Biochemist: The target is the DUF2795 domain-containing protein from Cupriavidus: MTQKQTDQGKSGSSGKGAAQGGKGGEGGREEPSPIDVQKSLKGIDFPATKDDILSRARDGGASEEVMAELEQLPERDYDSPAEISRELGKLH

The starting minibinder is: SAAAARALRRVLWQLQFLAYNILTQRYNIPEEDDDEELEAVADEVIDEFRRVNRKGAESPAEAAELERALSSLSRSELKRMVRRTKRRARAQ

Here is the predicted structure of the unmutated complex.
Amino acid sequence: MTQKQTDQGKSGSSGKGAAQGGKGGEGGREEPSPIDVQKSLKGIDFPATKDDILSRARDGGASEEVMAELEQLPERDYDSPAEISRELGKLH
Amino acid sequence: SAAAARALRRVLWQLQFLAYNILTQRYNIPEEDDDEELEAVADEVIDEFRRVNRKGAESPAEAAELERALSSLSRSELKRMVRRTKRRARAQ
Repeated sequence: MTQKQTDQGKSGSSGKGAAQGGKGGEGGREEPSPIDVQKSLKGIDFPATKDDILSRARDGGASEEVMAELEQLPERDYDSPAEISRELGKLH
Repeated sequence: SAAAARALRRVLWQLQFLAYNILTQRYNIPEEDDDEELEAVADEVIDEFRRVNRKGAESPAEAAELERALSSLSRSELKRMVRRTKRRARAQ
């Protein structure tokens, strides 16, 4: 193999990514309502980062289910509640 | 299809989130269920949904799928969703 040519190996089952695949199916079960999420974010200022959203939700008394859903938001700035809604909607 | 059903769930989740936000932030949870007001809130909810989903669509196919799901909802269904969301906001 060495063709290492590098790095082109063969027998290749070492480190195949398929064994590590994440999947999003489990995160949607028993989902919090949109209203539960909104209530936990009351008072949040925009723009907000994901960390700002998580911190506000925790301080707002978010349930573990609400927190788990918000943890799935992409890392980015959110300019409005509507953008949060768009990203959370993708999880349902 | 499963994809169509998922798109509809996604749309409905987002619409409820937006309706709650609009009712509490823009309308101060109006006391009466006036048909004109329900129509106005529904229009604003649709406008916000379209604004964010056009801006954040990952492909033209995704945008079309979400728009078809939105269009499958009747005005009566949208107004009932707004009325239900308003009732929940008042109970809070």

Structural biologist: Every structure here, and every gain, loss or neutral effect, is computed rather than measured.

Biochemist: The first variant changes the binder by R9K and K55N. What happens?

Structural biologist: R9 and K55 form salt bridges with the target's E31 and E83, respectively. Predicted affinity is about the same, so the starting design remains the current lead. K9 keeps its bridge while N55 loses contact, suggesting that the E83 bridge is dispensable here.

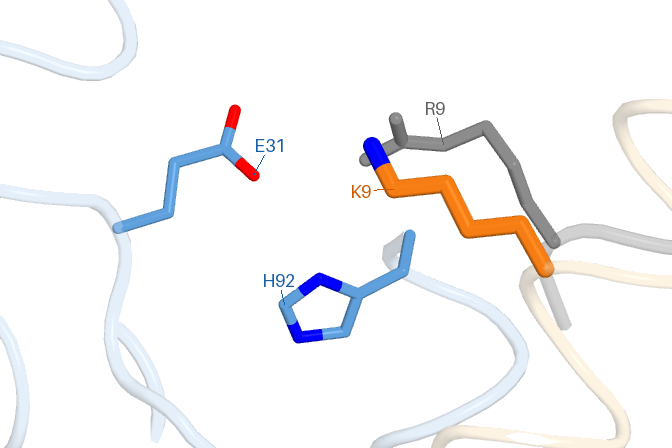
R9K near target E31 and H92, with the old side chain gray, the new one orange and target residues blue. Dashes in these pictures mark polar contacts in a single prediction; the text follows the consensus of the predictions, so the two can differ.

Biochemist: What about F17P with L18V?

Structural biologist: F17 nestles among target P34, V37, Q38, P81, I84 and S85, and L18 rests on target A82. The pair is predicted to weaken binding. V18 retains its contact, but P17 reaches only P34 and S85; proline probably underfills the site and may strain helix 1.

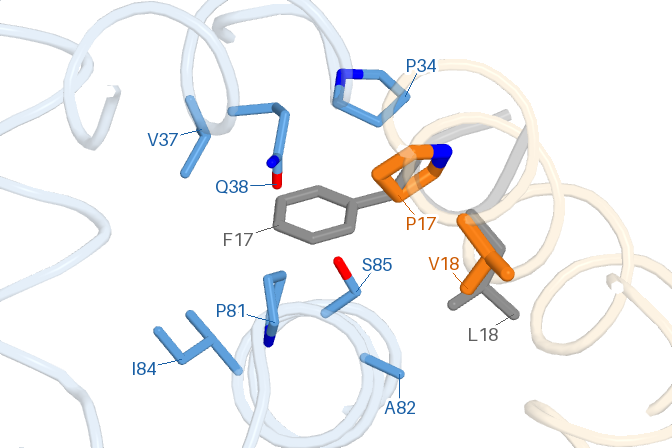
F17P and L18V with target P34, V37, Q38, P81, A82, I84 and S85.

Biochemist: And Q14Y?

Structural biologist: Q14 lies against target S85 and R86. Predicted affinity is far lower. The variant cannot be placed reliably on the target, so crowding by the ring is only a guess.

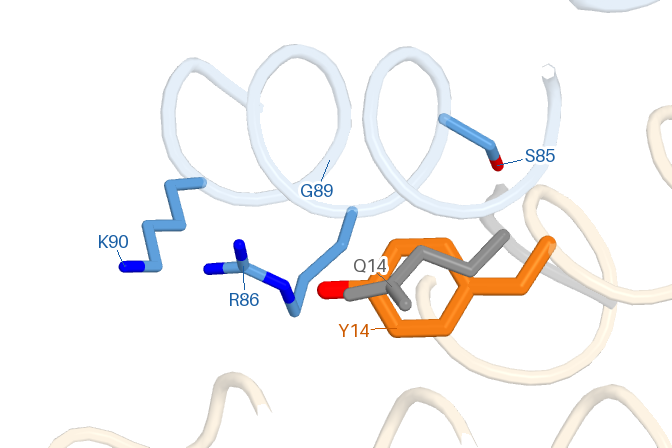
Q14Y beside target S85, R86, G89 and K90.

Biochemist: How do R10N, F17I and L18Y fare together?

Structural biologist: R10 touches target G89 and K90, F17 fills its largely nonpolar site, and L18 meets target A82. This combination is predicted to destabilize the complex. N10 keeps only G89, I17 loses target V37, P81 and I84, and Y18 finds no lasting partner. Reduced packing is a plausible cause, though no change is isolated.

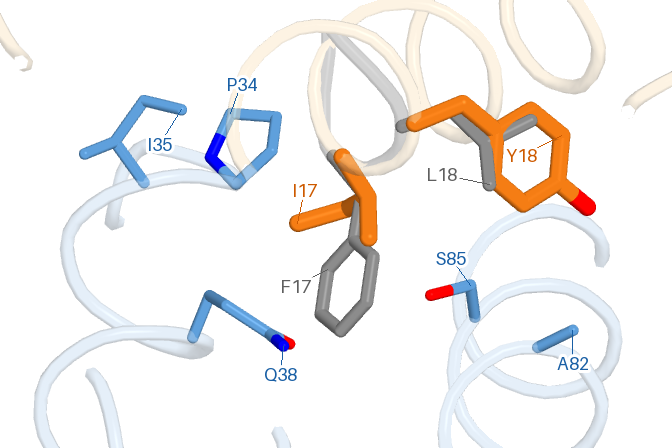
F17I and L18Y near target P34, Q38, A82 and S85, with the old binder overlaid on the new pose.

Biochemist: What does R10S do alone?

Structural biologist: R10's contact with target G89 and K90 brings two positive charges close together. Predicted affinity is higher, making this the current lead. S10 hydrogen-bonds to the G89 backbone. That bond and reduced repulsion probably outweigh a lost salt bridge between binder E58 and target K90.

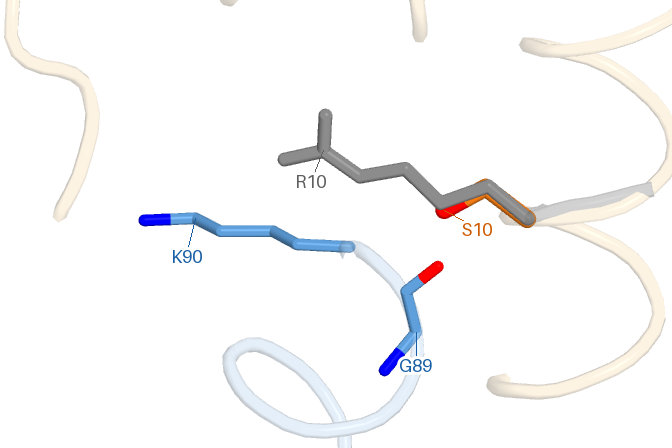
R10S beside target G89 and K90.

Biochemist: With that carried forward, what about F17V?

Structural biologist: F17's ring spans the target surface from P34 and V37 to P81 and I84. The change is predicted to weaken binding. Valine retains only target P34, Q38 and S85, suggesting that a nonpolar side chain also needs reach here.

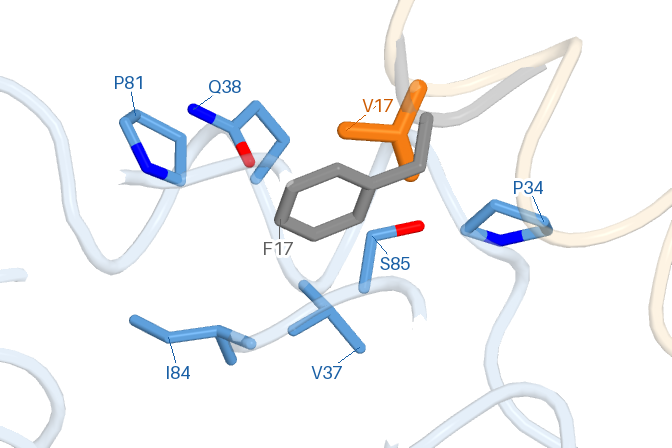
F17V among target P34, V37, Q38, P81, I84 and S85.

Biochemist: And S10R with R51E?

Structural biologist: S10 bonds to target G89, while R51, in helix 2, grazes target S80 and A82. Predicted affinity is lower. Arginine returns beside target K90 without the backbone bond, and E51 makes no stable contact. Undoing R10S probably matters, though R51E may contribute.

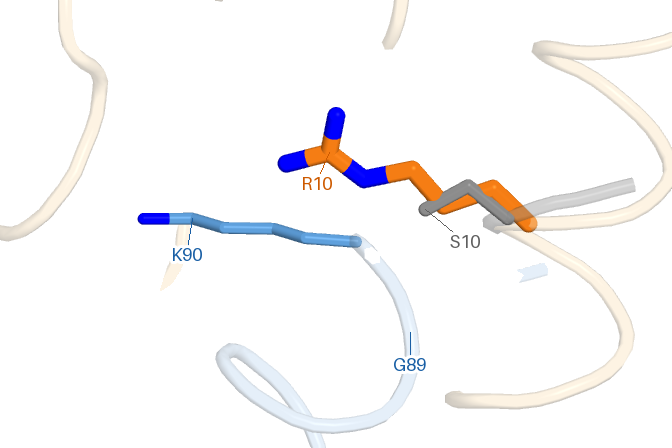
S10R beside target G89 and K90.

Biochemist: What comes of E39D, G56E and S71Q?

Structural biologist: Only G56, at the end of helix 2, contacts the target, through a backbone hydrogen bond to its R86. The trio is predicted to stabilize the complex and becomes the current lead. E56 forms a salt bridge with target R76 and leans on target E83 and R86, despite nearby negative charge from target E83 and E87. D39 and Q71 remain off the interface. The bridge may help, but the changes' effects cannot be separated.

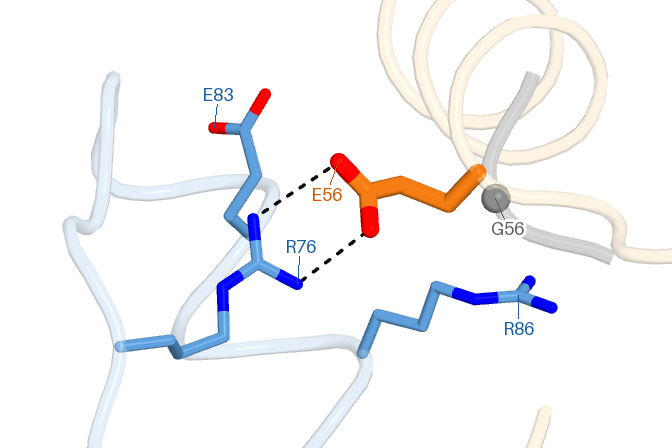
G56E with target R76, E83 and R86.

Biochemist: How about R9D, Q14S and Q16E?

Structural biologist: On the target, R9 now bonds to the H92 backbone, Q14 contacts S85 and R86, and Q16 touches P34. Together the changes are predicted to weaken binding. D9 only brushes H92, S14 hydrogen-bonds to S85 but loses glutamine's packing, and E16 still meets P34. The shorter side chains at 9 and 14 may give up too much contact.

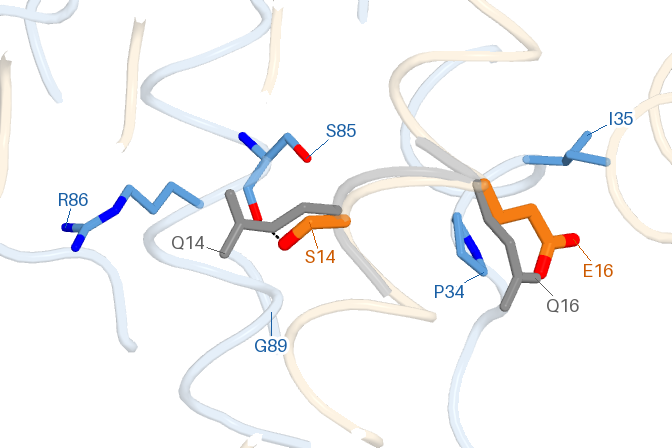
Q14S and Q16E near target P34, I35, S85, R86 and G89.

Biochemist: What happens with W13Q?

Structural biologist: W13, in helix 1, covers target P34, V37, L88, G89 and H92, and hydrogen-bonds to that histidine. Predicted affinity is far lower. Glutamine keeps only P34, presumably because a smaller polar group cannot replace the broad indole surface.

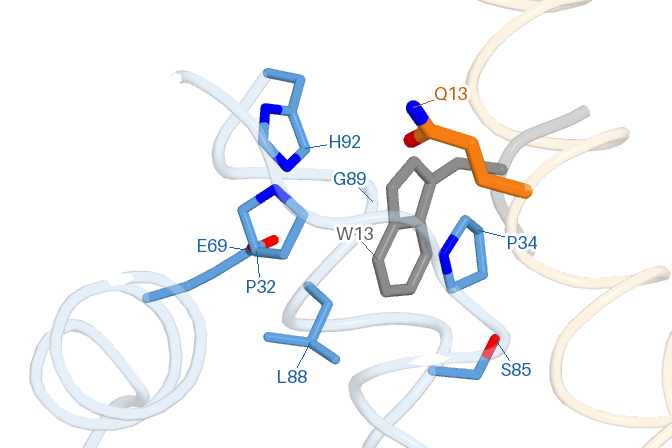
W13Q among target residues including P34, L88, G89 and H92.

Biochemist: And R88E?

Structural biologist: R88, in helix 4, rests against target I35. Reversing its charge is predicted to strengthen binding, and the variant becomes the current lead. E88 touches the same residue, so the contacts don't explain the gain.

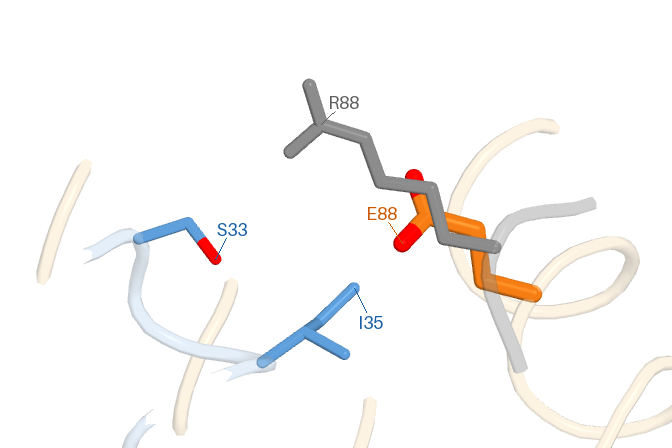
R88E near target S33 and I35.

Biochemist: What about F17W, N53D and A57S?

Structural biologist: F17 occupies its usual site; N53 hydrogen-bonds to target R86, which A57 skims from a loop. This variant is predicted to destabilize the complex greatly. Yet W17 keeps phenylalanine's partners and adds a hydrogen bond to the target's P81 backbone, D53 forms a salt bridge with R86, and S57 still skims it. These contacts leave the loss unexplained.

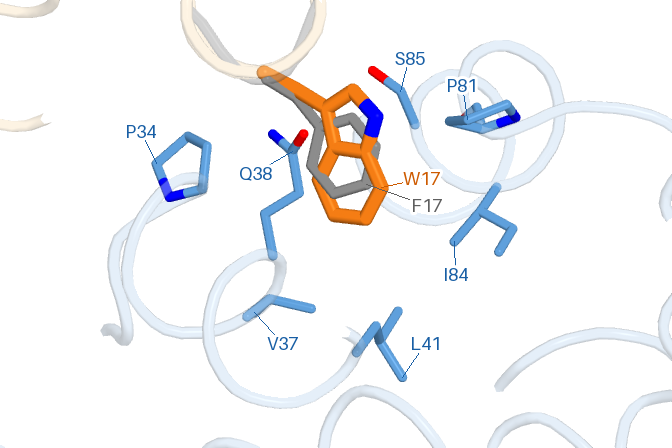
F17W among target P34, V37, Q38, L41, P81, I84 and S85.

Biochemist: How does A61E fare?

Structural biologist: A61, in helix 3, has no persistent target partner. Predicted affinity is essentially unchanged, and the current lead stands. Glutamate finds no partner either, which probably explains that.

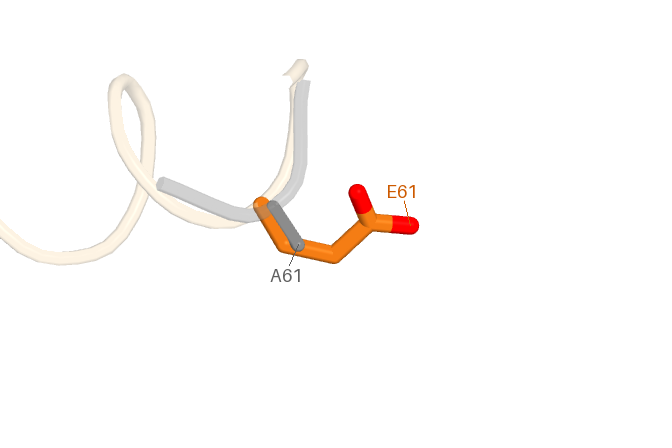
A61E, with no target residue close enough to draw.

Biochemist: And W13E, F17Y and Y20L together?

Structural biologist: W13 and F17 cover neighboring patches around target P34 and V37, while Y20 lies on target I35 and Q38. The combination is predicted to weaken binding sharply. E13 retains the bond to target H92 but loses much nonpolar packing and approaches the target's negative E69. Y17 gains target L88 but loses Q38, P81 and I84; L20 adds P34. Losing tryptophan probably hurts, as with W13Q, though all three may contribute.

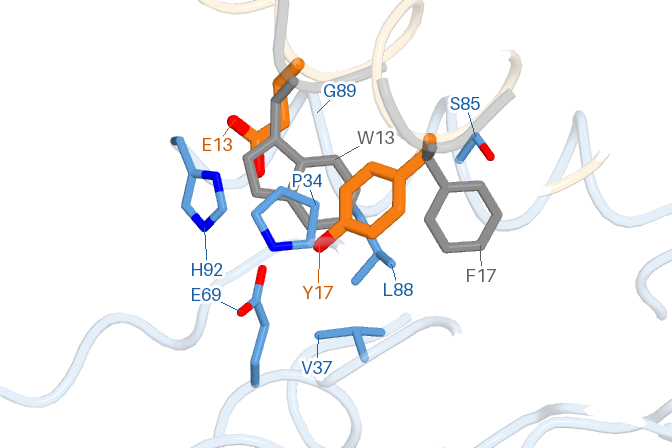
F17Y and W13E near target P34, V37, E69, L88 and H92.

Biochemist: What does I22R do?

Structural biologist: I22 sits in helix 1 without a stable target contact. Predicted affinity stays about level, so the change is not kept. Arginine likewise engages nothing on the target.

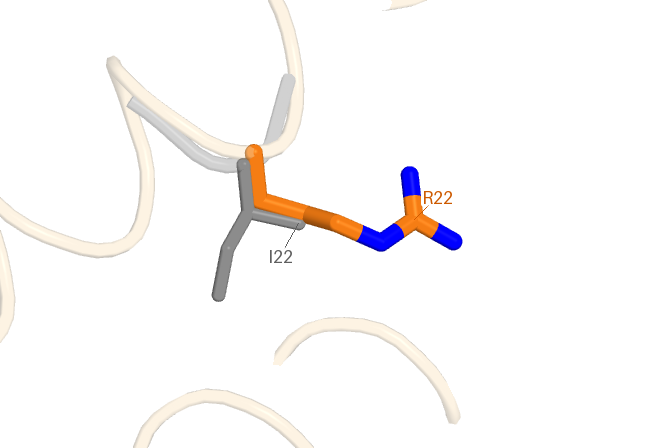
I22R, with the old binder overlaid on the new pose and no target residue near enough to draw.

Biochemist: And I29L with V45A?

Structural biologist: Neither I29, in a loop, nor V45, in helix 2, consistently touches the target. The pair is predicted to stabilize the complex and becomes the current lead. Both new residues also stay off the interface, so direct contacts offer no explanation; altered packing within the binder is one possibility.

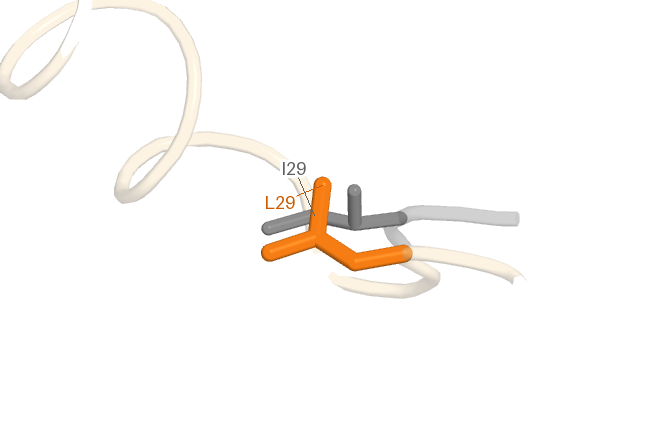
I29L, with no target residue close enough to show.

Biochemist: Which design is best overall?

Structural biologist: That one, carrying R10S, I29L, E39D, V45A, G56E, S71Q and R88E. Its predicted affinity is far higher than the starting design's, and its interface is modelled confidently. Its sequence is: SAAAARALRSVLWQLQFLAYNILTQRYNLPEEDDDEELDAVADEAIDEFRRVNRKEAESPAEAAELERALQSLSRSELKRMVRRTKREARAQ

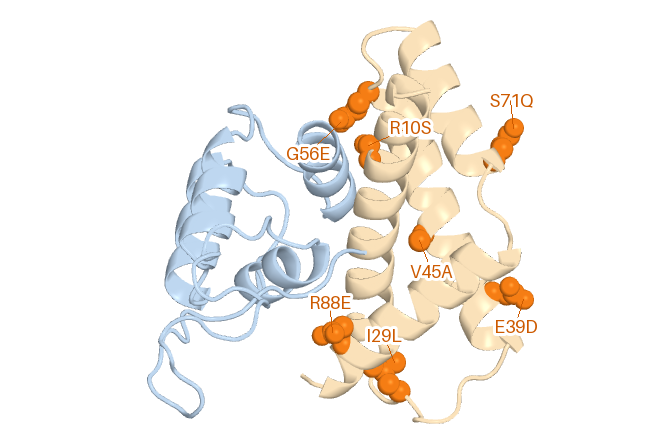
The final complex, with the target pale blue, the binder pale orange and side chains that differ from the start as orange spheres.

Biochemist: So what does this target want from a binder?

Structural biologist: The predictions favor a helix presenting tryptophan at 13 and phenylalanine at 17 to the nonpolar surface around target P34, V37, I84 and L88. Alongside, they favor a small serine at 10 bonding to the target's G89 backbone, and retaining glutamine at 14 against target S85 and R86. Binder Y20 and E88 cover target I35, with glutamate preferred over arginine at 88. Around the edge, binder R51, K55, E56 and E62 offer complementary charges to target D79, E83, R76 and R86, although K55 appears replaceable.

They disfavor smaller polar residues at 13, smaller side chains at 17, tyrosine at 14 and arginine at 10. Larger aromatics at 17 also fare poorly, though they appear only alongside other changes.